# Mutational analysis of a nanobody designed against a bacterial terminase

The target was a bacterial terminase, possibly a single domain of it.

Target sequence: MMALKNYTSQVSASRSISLIEDKLAHHGARQILKEYTADGRVACIAFIMHINGIELPFHLPARIEACEKVLKAKVRRPNKATYKRIHDQAERTAWKILADWVDAQMAMIELAQVDVLEVFLPYLFDRAKRQTFYQALQTQGFQKALPAFCSVTESKGGD

Starting nanobody, numbered sequentially like the target: EVQLVESGGGVVQPGGSLRLSCAASGFTITDPDMYWYRQAAGIERELIASILSDGSTWYADSVKGRFTISRDNSENTMYLQMNSLRAEDTGLYYCVKEEYTLSSPRTTTWFHHWGQGTLVTVSS

Folding the sequences together gives this model.
């Protein structure tokens, strides 16, 4: 089985975050915001873009805990030092993967292969409900939120 | 210095009403997005109402139709009018201000200011 890209990245989270900020700013982000966890690590980068006369906020979570869970599953007898090492690696890996993804998306936007909203729509942030568009779909249920894509048939008079 | 002071909590019977106040200092109440959260014992904080800087509002389904969020610029105060109160509305109620602070030439650090909370108890 092929190893995941950036699985053992040594690039610091702060360097990856700086790269994301630079790419976003060069491609029209007007404000870039960091959201921190209780232990002082960056959990999410948010940014605002001006699209079609409207300012739209987006939230990009690093999902460090999800990465950490995957890395922990590969360790047989963890101790306190092992858990700290895995947590630090998960942070580096999560941000490096996100930075690589953003870099690729910005290149596609520059080449007009996609537009900004096409790329970031799942991350569009609802300020009133404090959730992303994707989280709203999950909460509502995909069948209810996207009936044309989730149901290919309807019972009409015969089923 | 930004300060948020909640008041108006108390003990009330089911079906009763309370109005919570969030007195703000250090900023104009209508400039940022503002929120009401509540926390029942043993449960994570729940977002129940929001009023955005443009004046638009949102309510969680659990309180929609019973609670009303508002602001009074002359008093620099946000309110939560709570009607038809139920036992499940019991909890600590917090007002929350959204804050944007520059952390670099191009980056704004985003965080929230929380009040201390005011206790609402709905019991017969």

All structures and binding effects below were predicted by a model, and experiments might show otherwise.

## Round 1: Leu52→Gln

Leu52, in the binder's CDR2, lay against target Arg127 and Ala128. With glutamine there, computed binding fell sharply, and the starting design remained the reference, the best design so far. No reliable binding geometry emerged, suggesting that this target loop preferred a nonpolar partner.

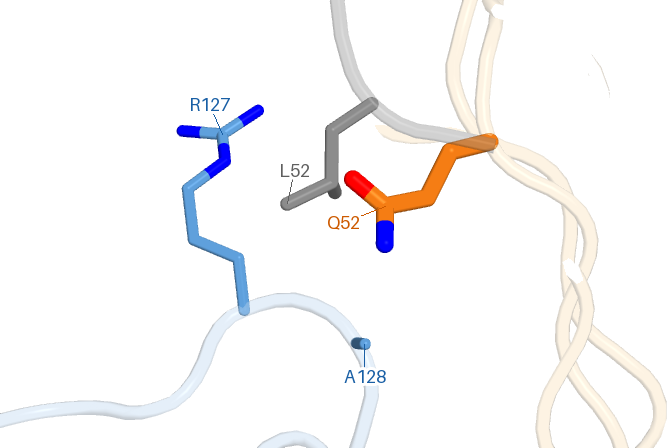
Leu52→Gln beside target Arg127 and Ala128, with the old side chain gray, the new one orange and target residues blue. Dashes in these pictures mark polar contacts in a single prediction; the description keeps to bonds found in a majority of the models.

## Round 2: Asp33→Gly and Tyr35→Leu

In CDR1, Asp33 formed a salt bridge with target Arg127, while Tyr35 hydrogen-bonded to that residue's backbone and touched target Arg130. The double mutant came out far behind in the prediction and could not be placed with confidence. Both polar groups were gone, and either loss may have been responsible.

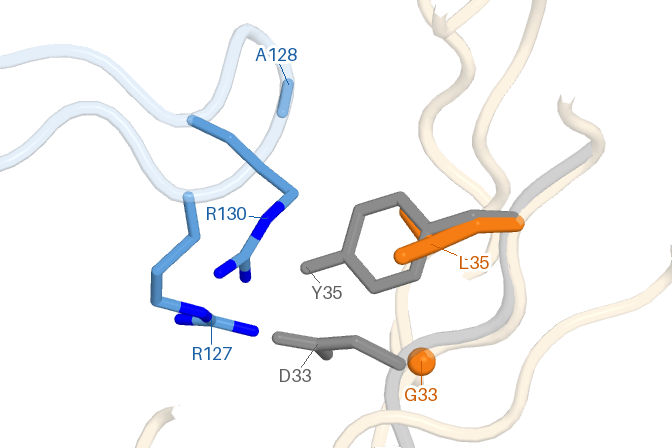
Asp33→Gly and Tyr35→Leu overlaid on the reference pose, with target Arg127, Ala128 and Arg130.

## Round 3: Ser50→Asp

Ser50 of CDR2 touched target Ala128 and hydrogen-bonded to its backbone. Aspartate greatly reduced predicted binding and left the pose uncertain. A larger, charged group probably fitted poorly so near the target's main chain.

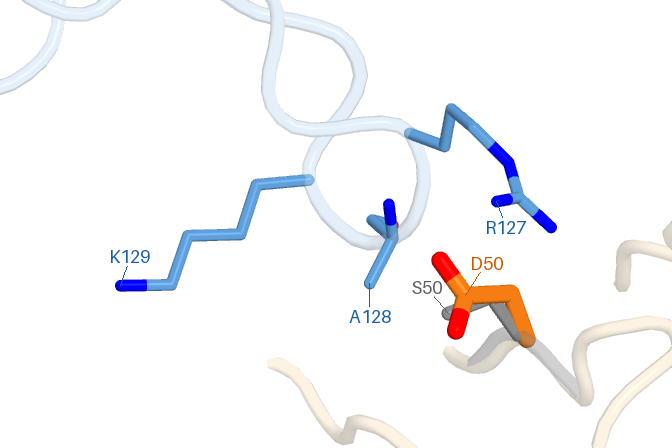
Ser50→Asp overlaid on the reference pose, with target Arg127, Ala128 and Lys129.

## Round 4: Tyr100→Trp

Tyr100, in CDR3, rested on Leu33 of a target strand. Predicted binding was essentially unchanged with tryptophan, which was not kept. The larger ring met the same leucine, and binder Arg106 gained a salt bridge with target Asp22, apparently without net benefit.

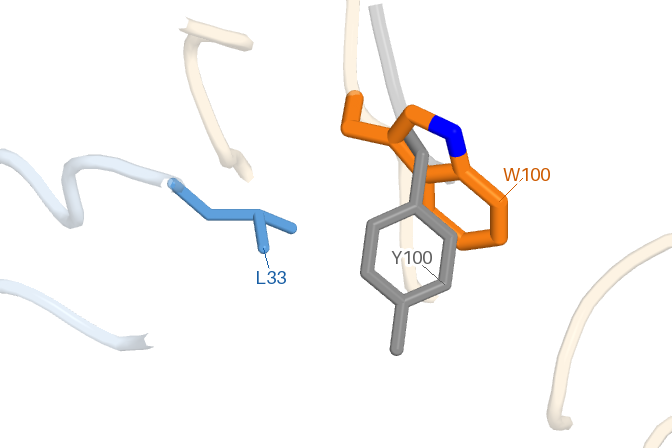
Tyr100→Trp beside target Leu33.

## Round 5: Ser50→Gly and Leu52→Phe

Both original CDR2 residues contacted target Ala128, and Leu52 also reached target Arg127. The variant was predicted to bind far more weakly and had no dependable pose. The missing hydroxyl, the bulkier ring or both may have spoiled the fit.

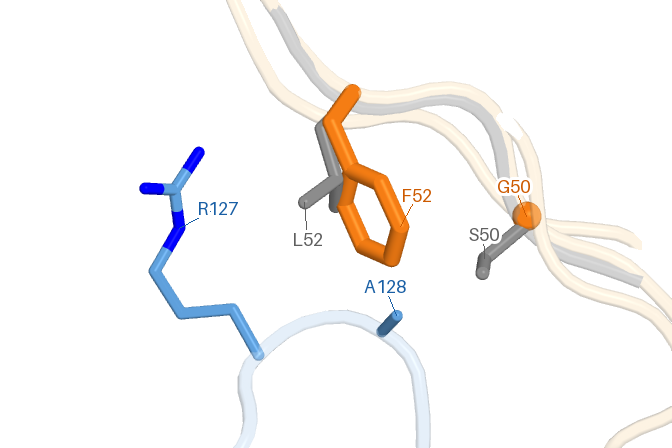
Ser50→Gly and Leu52→Phe overlaid on the reference pose, with target Arg127 and Ala128.

## Round 6: Thr107→Tyr and Phe111→Arg

In CDR3, Thr107 hydrogen-bonded to target Glu21 and touched Lys34, whereas Phe111 had no lasting target partner. Computed binding went up markedly, and this variant became the reference.

Tyr107 lay against target Glu21 and Ile32, and Arg111 against target Tyr36. Binder Pro105 and Thr108 gained hydrogen bonds to target Gln31, while Trp110 lost contact with target Leu33 but gained a backbone bond to Tyr36. Broader engagement of the strand probably helped, though neither mutation was tested alone.

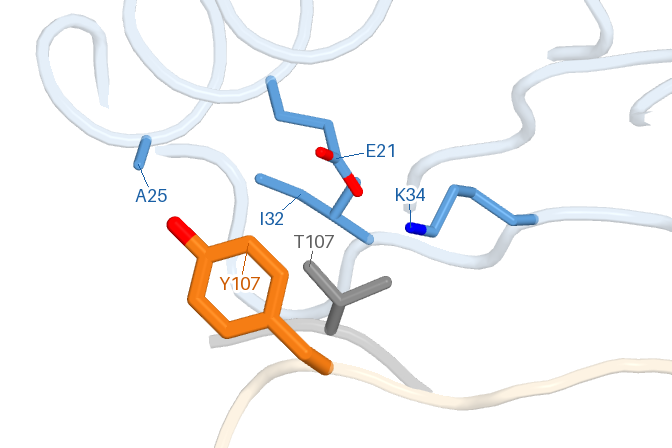
Thr107→Tyr among target Glu21, Ala25, Ile32 and Lys34.

## Round 7: Pro105→Ser

The backbone of CDR3 Pro105 hydrogen-bonded to target Gln31. Serine put the design far behind in the prediction. It made no persistent contact, and despite gains elsewhere, the bonds from binder Thr108 to target Gln31 and from Trp110 to target Tyr36 disappeared. Proline's rigidity may have organized the loop.

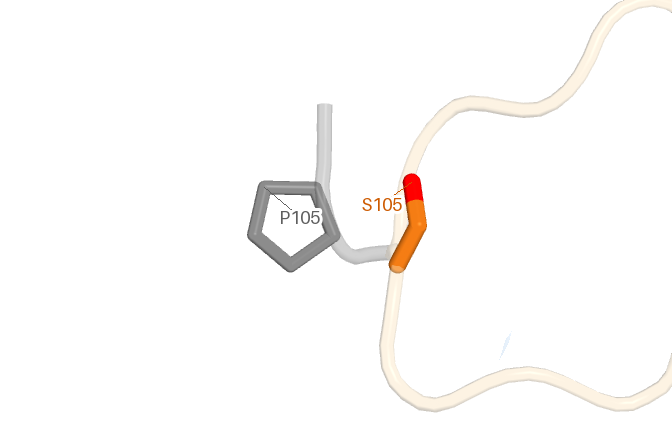
Pro105→Ser, with no target residue near enough to draw.

## Round 8: Asp33→Glu

Binder Asp33 lay against target Arg127 in a salt bridge. Although glutamate preserved the charge, predicted binding was greatly reduced and no trustworthy pose was found. The extra methylene may have displaced the carboxylate.

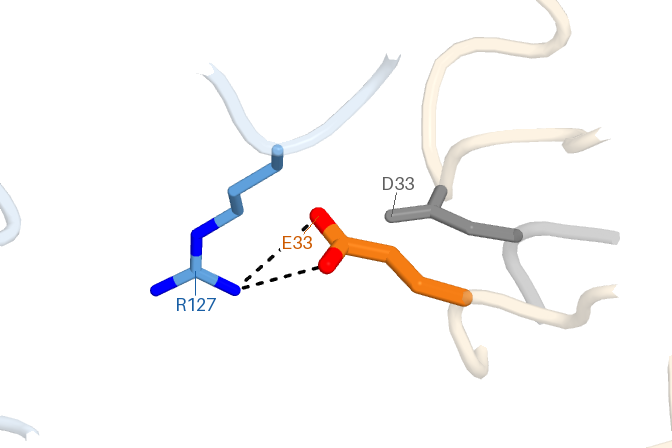
Asp33→Glu beside target Arg127.

## Round 9: Thr108→Gly

Thr108 of CDR3 hydrogen-bonded to target Gln31, touched Leu33 and paired with the backbone of Ile32 and Lys34. Glycine came out ahead in the prediction and was carried forward.

The backbone pairing survived. Binder Arg106 replaced Pro105 in bonding to target Gln31, now backbone to backbone, and Trp110 reached target Leu33 and Ala46. Removing the side chain plausibly let CDR3 settle against the strand.

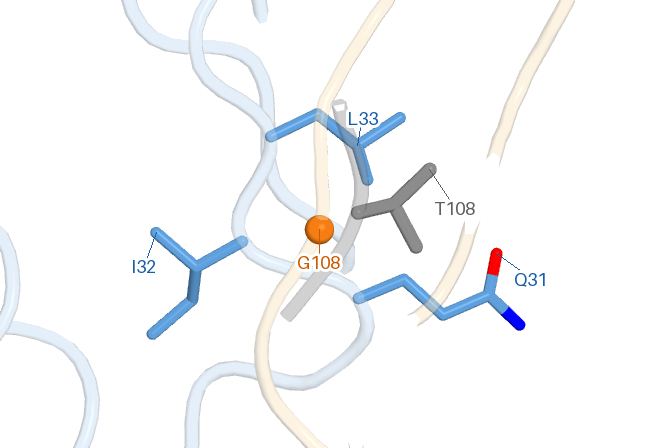
Thr108→Gly beside target Gln31, Ile32 and Leu33.

## Round 10: Gly108→Trp and His112→Arg

In CDR3, Gly108 paired with the target strand, and His112 hydrogen-bonded to target Glu35 and Arg130. Computed binding went down steeply.

Trp108 touched target Gln31 and Leu33, but binder Arg106 lost its backbone bond to Gln31. Arg112 formed a salt bridge with Glu35 yet sat near the positive Arg130, which lost its bond to binder Tyr37. Crowding, repulsion or both could have contributed.

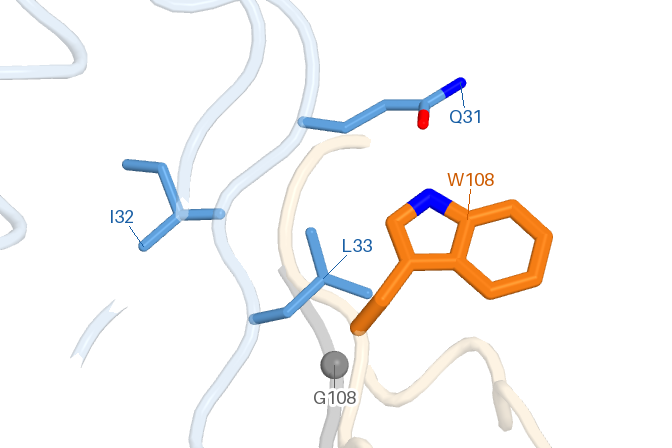
Gly108→Trp beside target Gln31, Ile32 and Leu33.

## Round 11: Asp33→Gly and Tyr100→Asn

Binder Asp33 paired with target Arg127, and Tyr100 touched target Leu33. The mutant was predicted to bind more weakly. Asn100 still met the leucine, but Gly33 had no stable partner. The cost may have come from the missing salt bridge or from setting an amide against a hydrophobic residue.

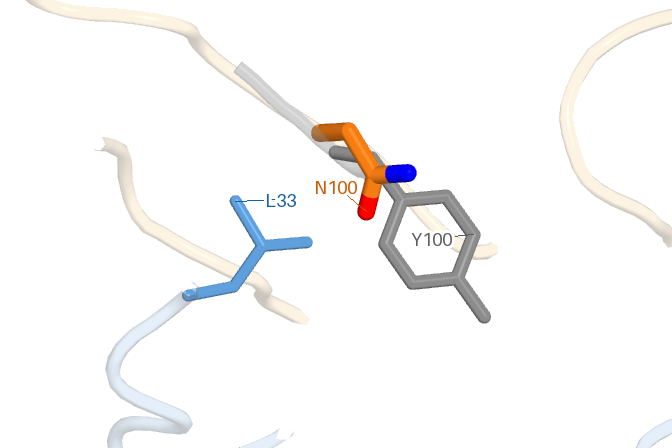
Tyr100→Asn beside target Leu33.

## Round 12: Trp110→Leu

Trp110 of CDR3 contacted target Leu33, Glu35, Ala46 and His59, with backbone bonds to Lys34 and Tyr36. Leucine left predicted binding about level, so the reference stood. It retained the backbone bonds and the Leu33 and Glu35 contacts, suggesting that tryptophan's longer reach was dispensable.

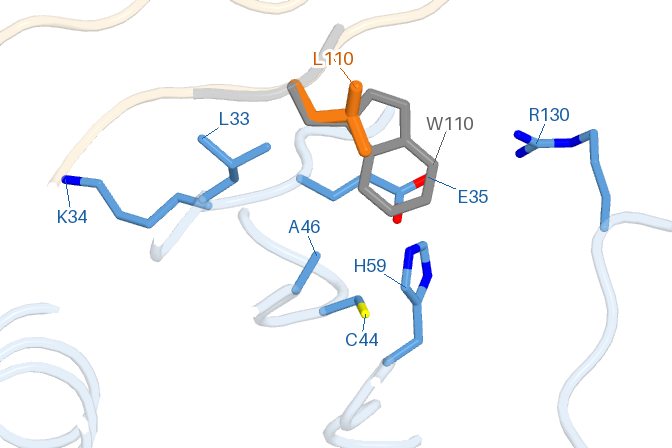
Trp110→Leu among target Leu33, Lys34, Glu35, Ala46 and His59.

## Round 13: Leu52→Glu

Binder Leu52 sat against target Arg127 and Ala128. With glutamate, computed binding dropped heavily and the complex was poorly defined. As with glutamine, losing nonpolar contact seemed costly, even with an opposite charge nearby.

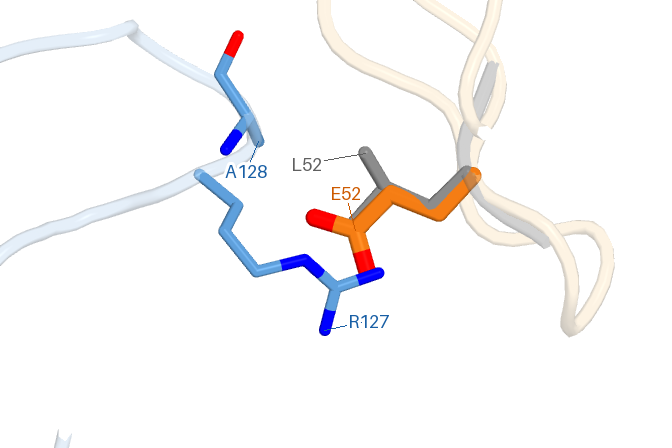
Leu52→Glu overlaid on the reference pose, with target Arg127 and Ala128.

## Round 14: Pro105→Glu and Thr109→Leu

Within CDR3, Pro105 no longer had a steady partner, while Thr109 touched target Tyr36. This pair came out behind in the prediction. Glu105 only grazed target Gln31, and Leu109 kept the Tyr36 contact, but binder Arg111 lost it. Either mutation might have shifted the loop.

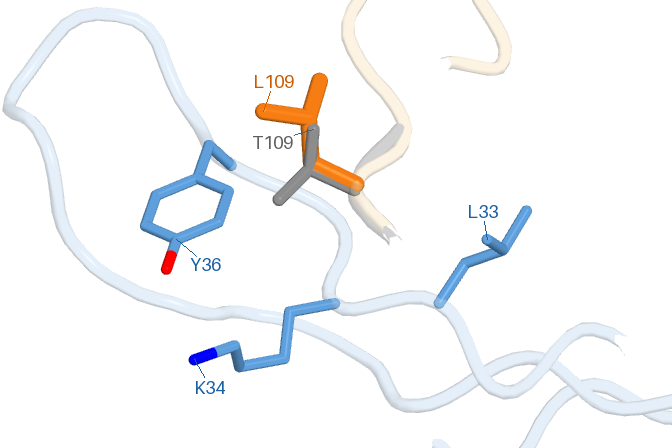
Thr109→Leu beside target Leu33, Lys34 and Tyr36.

## Round 15: Ser50→Met

Binder Ser50 hydrogen-bonded to the backbone of target Ala128. The methionine variant was predicted to bind much more weakly, and its placement was unresolved. Together with the aspartate result, this pointed to a tight site suited to a small hydroxyl group.

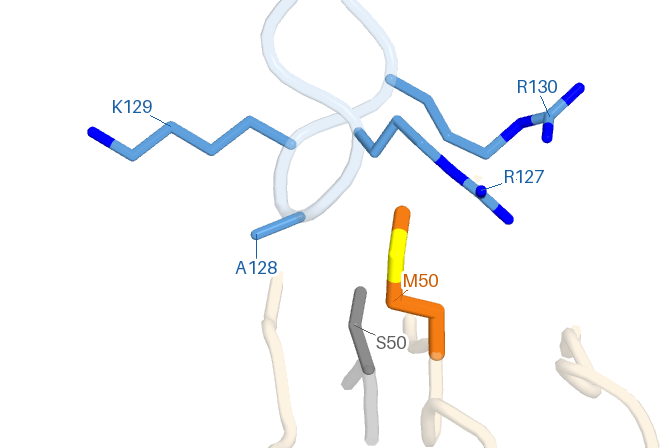
Ser50→Met beside target Arg127, Ala128, Lys129 and Arg130.

## Round 16: Arg106→Ile and Gly108→Phe

Arg106 of CDR3 touched target Ala25 and Ile32 and bonded to the backbone of Ala29, Gln31 and Ile32. Nearby, binder Gly108 paired with the strand. Predicted binding was severely reduced.

Ile106 held no lasting contact, and Phe108 touched target Leu33 without the backbone pairing. Binder residues 110 to 112 also lost contacts, suggesting that the combined mutations loosened much of CDR3.

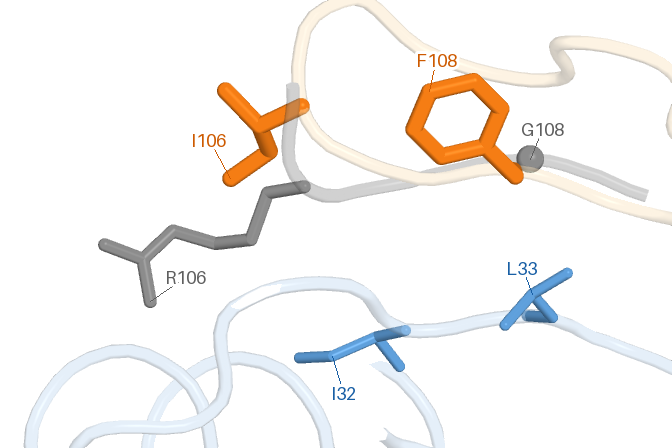
Arg106→Ile and Gly108→Phe near target Ile32 and Leu33, with the reference binder overlaid on the new pose.

## Round 17: Tyr100→Ile and Trp110→Leu

Both CDR3 aromatics contacted target Leu33, with Trp110 extending to target Glu35, Ala46 and His59. Predicted binding was improved, and the variant became the reference.

Both replacements still touched Leu33. Binder His112 exchanged its contacts with target Glu35 for packing against Arg130, which lost a salt bridge with binder Glu98. Since Leu110 alone had been neutral, Ile100 probably supplied the gain, by itself or in concert with it. The contacts did not clearly explain why.

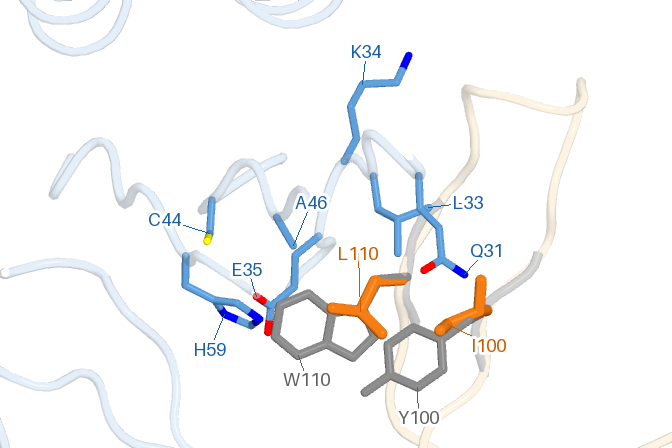
Tyr100→Ile and Trp110→Leu among target Gln31, Leu33, Glu35, Ala46 and His59.

## Round 18: Gly108→Leu

Binder Gly108 made backbone bonds to target Ile32 and Lys34. Leucine sent computed binding far down. It kept those bonds and touched target Gln31 and Leu33, but binder Arg106 lost its Gln31 bond and Ile32 packing. A side chain here apparently displaced the neighboring loop segment.

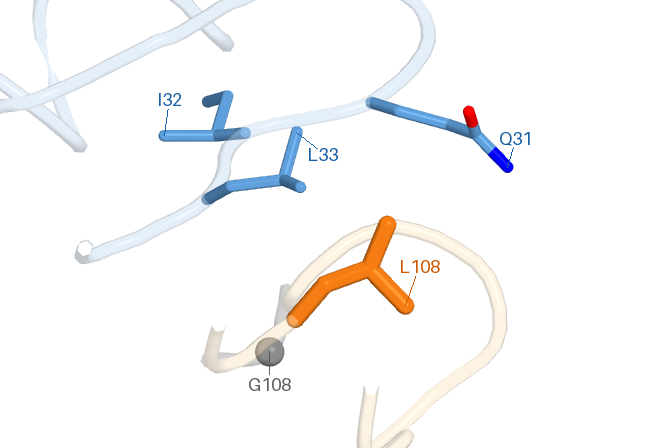
Gly108→Leu beside target Gln31, Ile32 and Leu33.

## The final design and the target's preferences

The best design was that of round 17, predicted to bind far more tightly than the start. It carried Tyr100→Ile, Thr107→Tyr, Thr108→Gly, Trp110→Leu and Phe111→Arg.

Final sequence: EVQLVESGGGVVQPGGSLRLSCAASGFTITDPDMYWYRQAAGIERELIASILSDGSTWYADSVKGRFTISRDNSENTMYLQMNSLRAEDTGLYYCVKEEITLSSPRYGTLRHHWGQGTLVTVSS

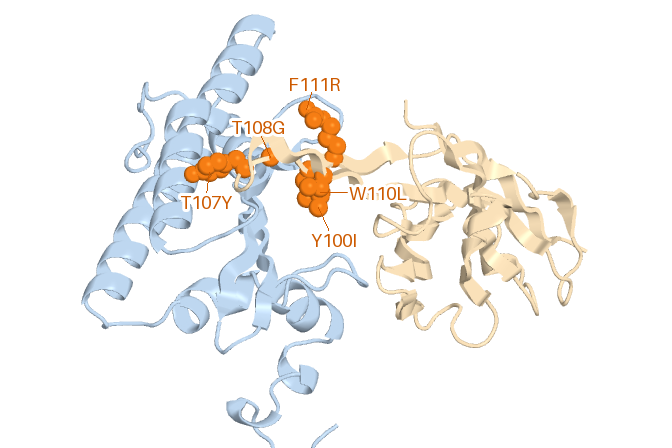
The final complex, with the target pale blue, the binder pale orange and side chains differing from the start as orange spheres.

The confidently modelled interface centered on two target regions. At the Arg127–Arg130 loop, the predictions favored the binder's original chemistry: a short acid at 33, a small hydroxyl at 50 and an aliphatic side chain at 52, supported by Tyr35, Tyr37, Leu47 and Trp58. They disfavored a longer acid at 33, larger residues at 50 and polar ones at 52.

Along the target's Ile32–Tyr36 strand, the predictions favored backbone pairing with CDR3. The preferred binder kept Pro105 and Arg106, combined Tyr107 with Arg111, and had glycine at 108 and aliphatic residues at 100 and 110 against target Leu33. Bulk at 108 was disfavored even when it added contacts, as was, less certainly, a positive charge at 112 beside target Arg130.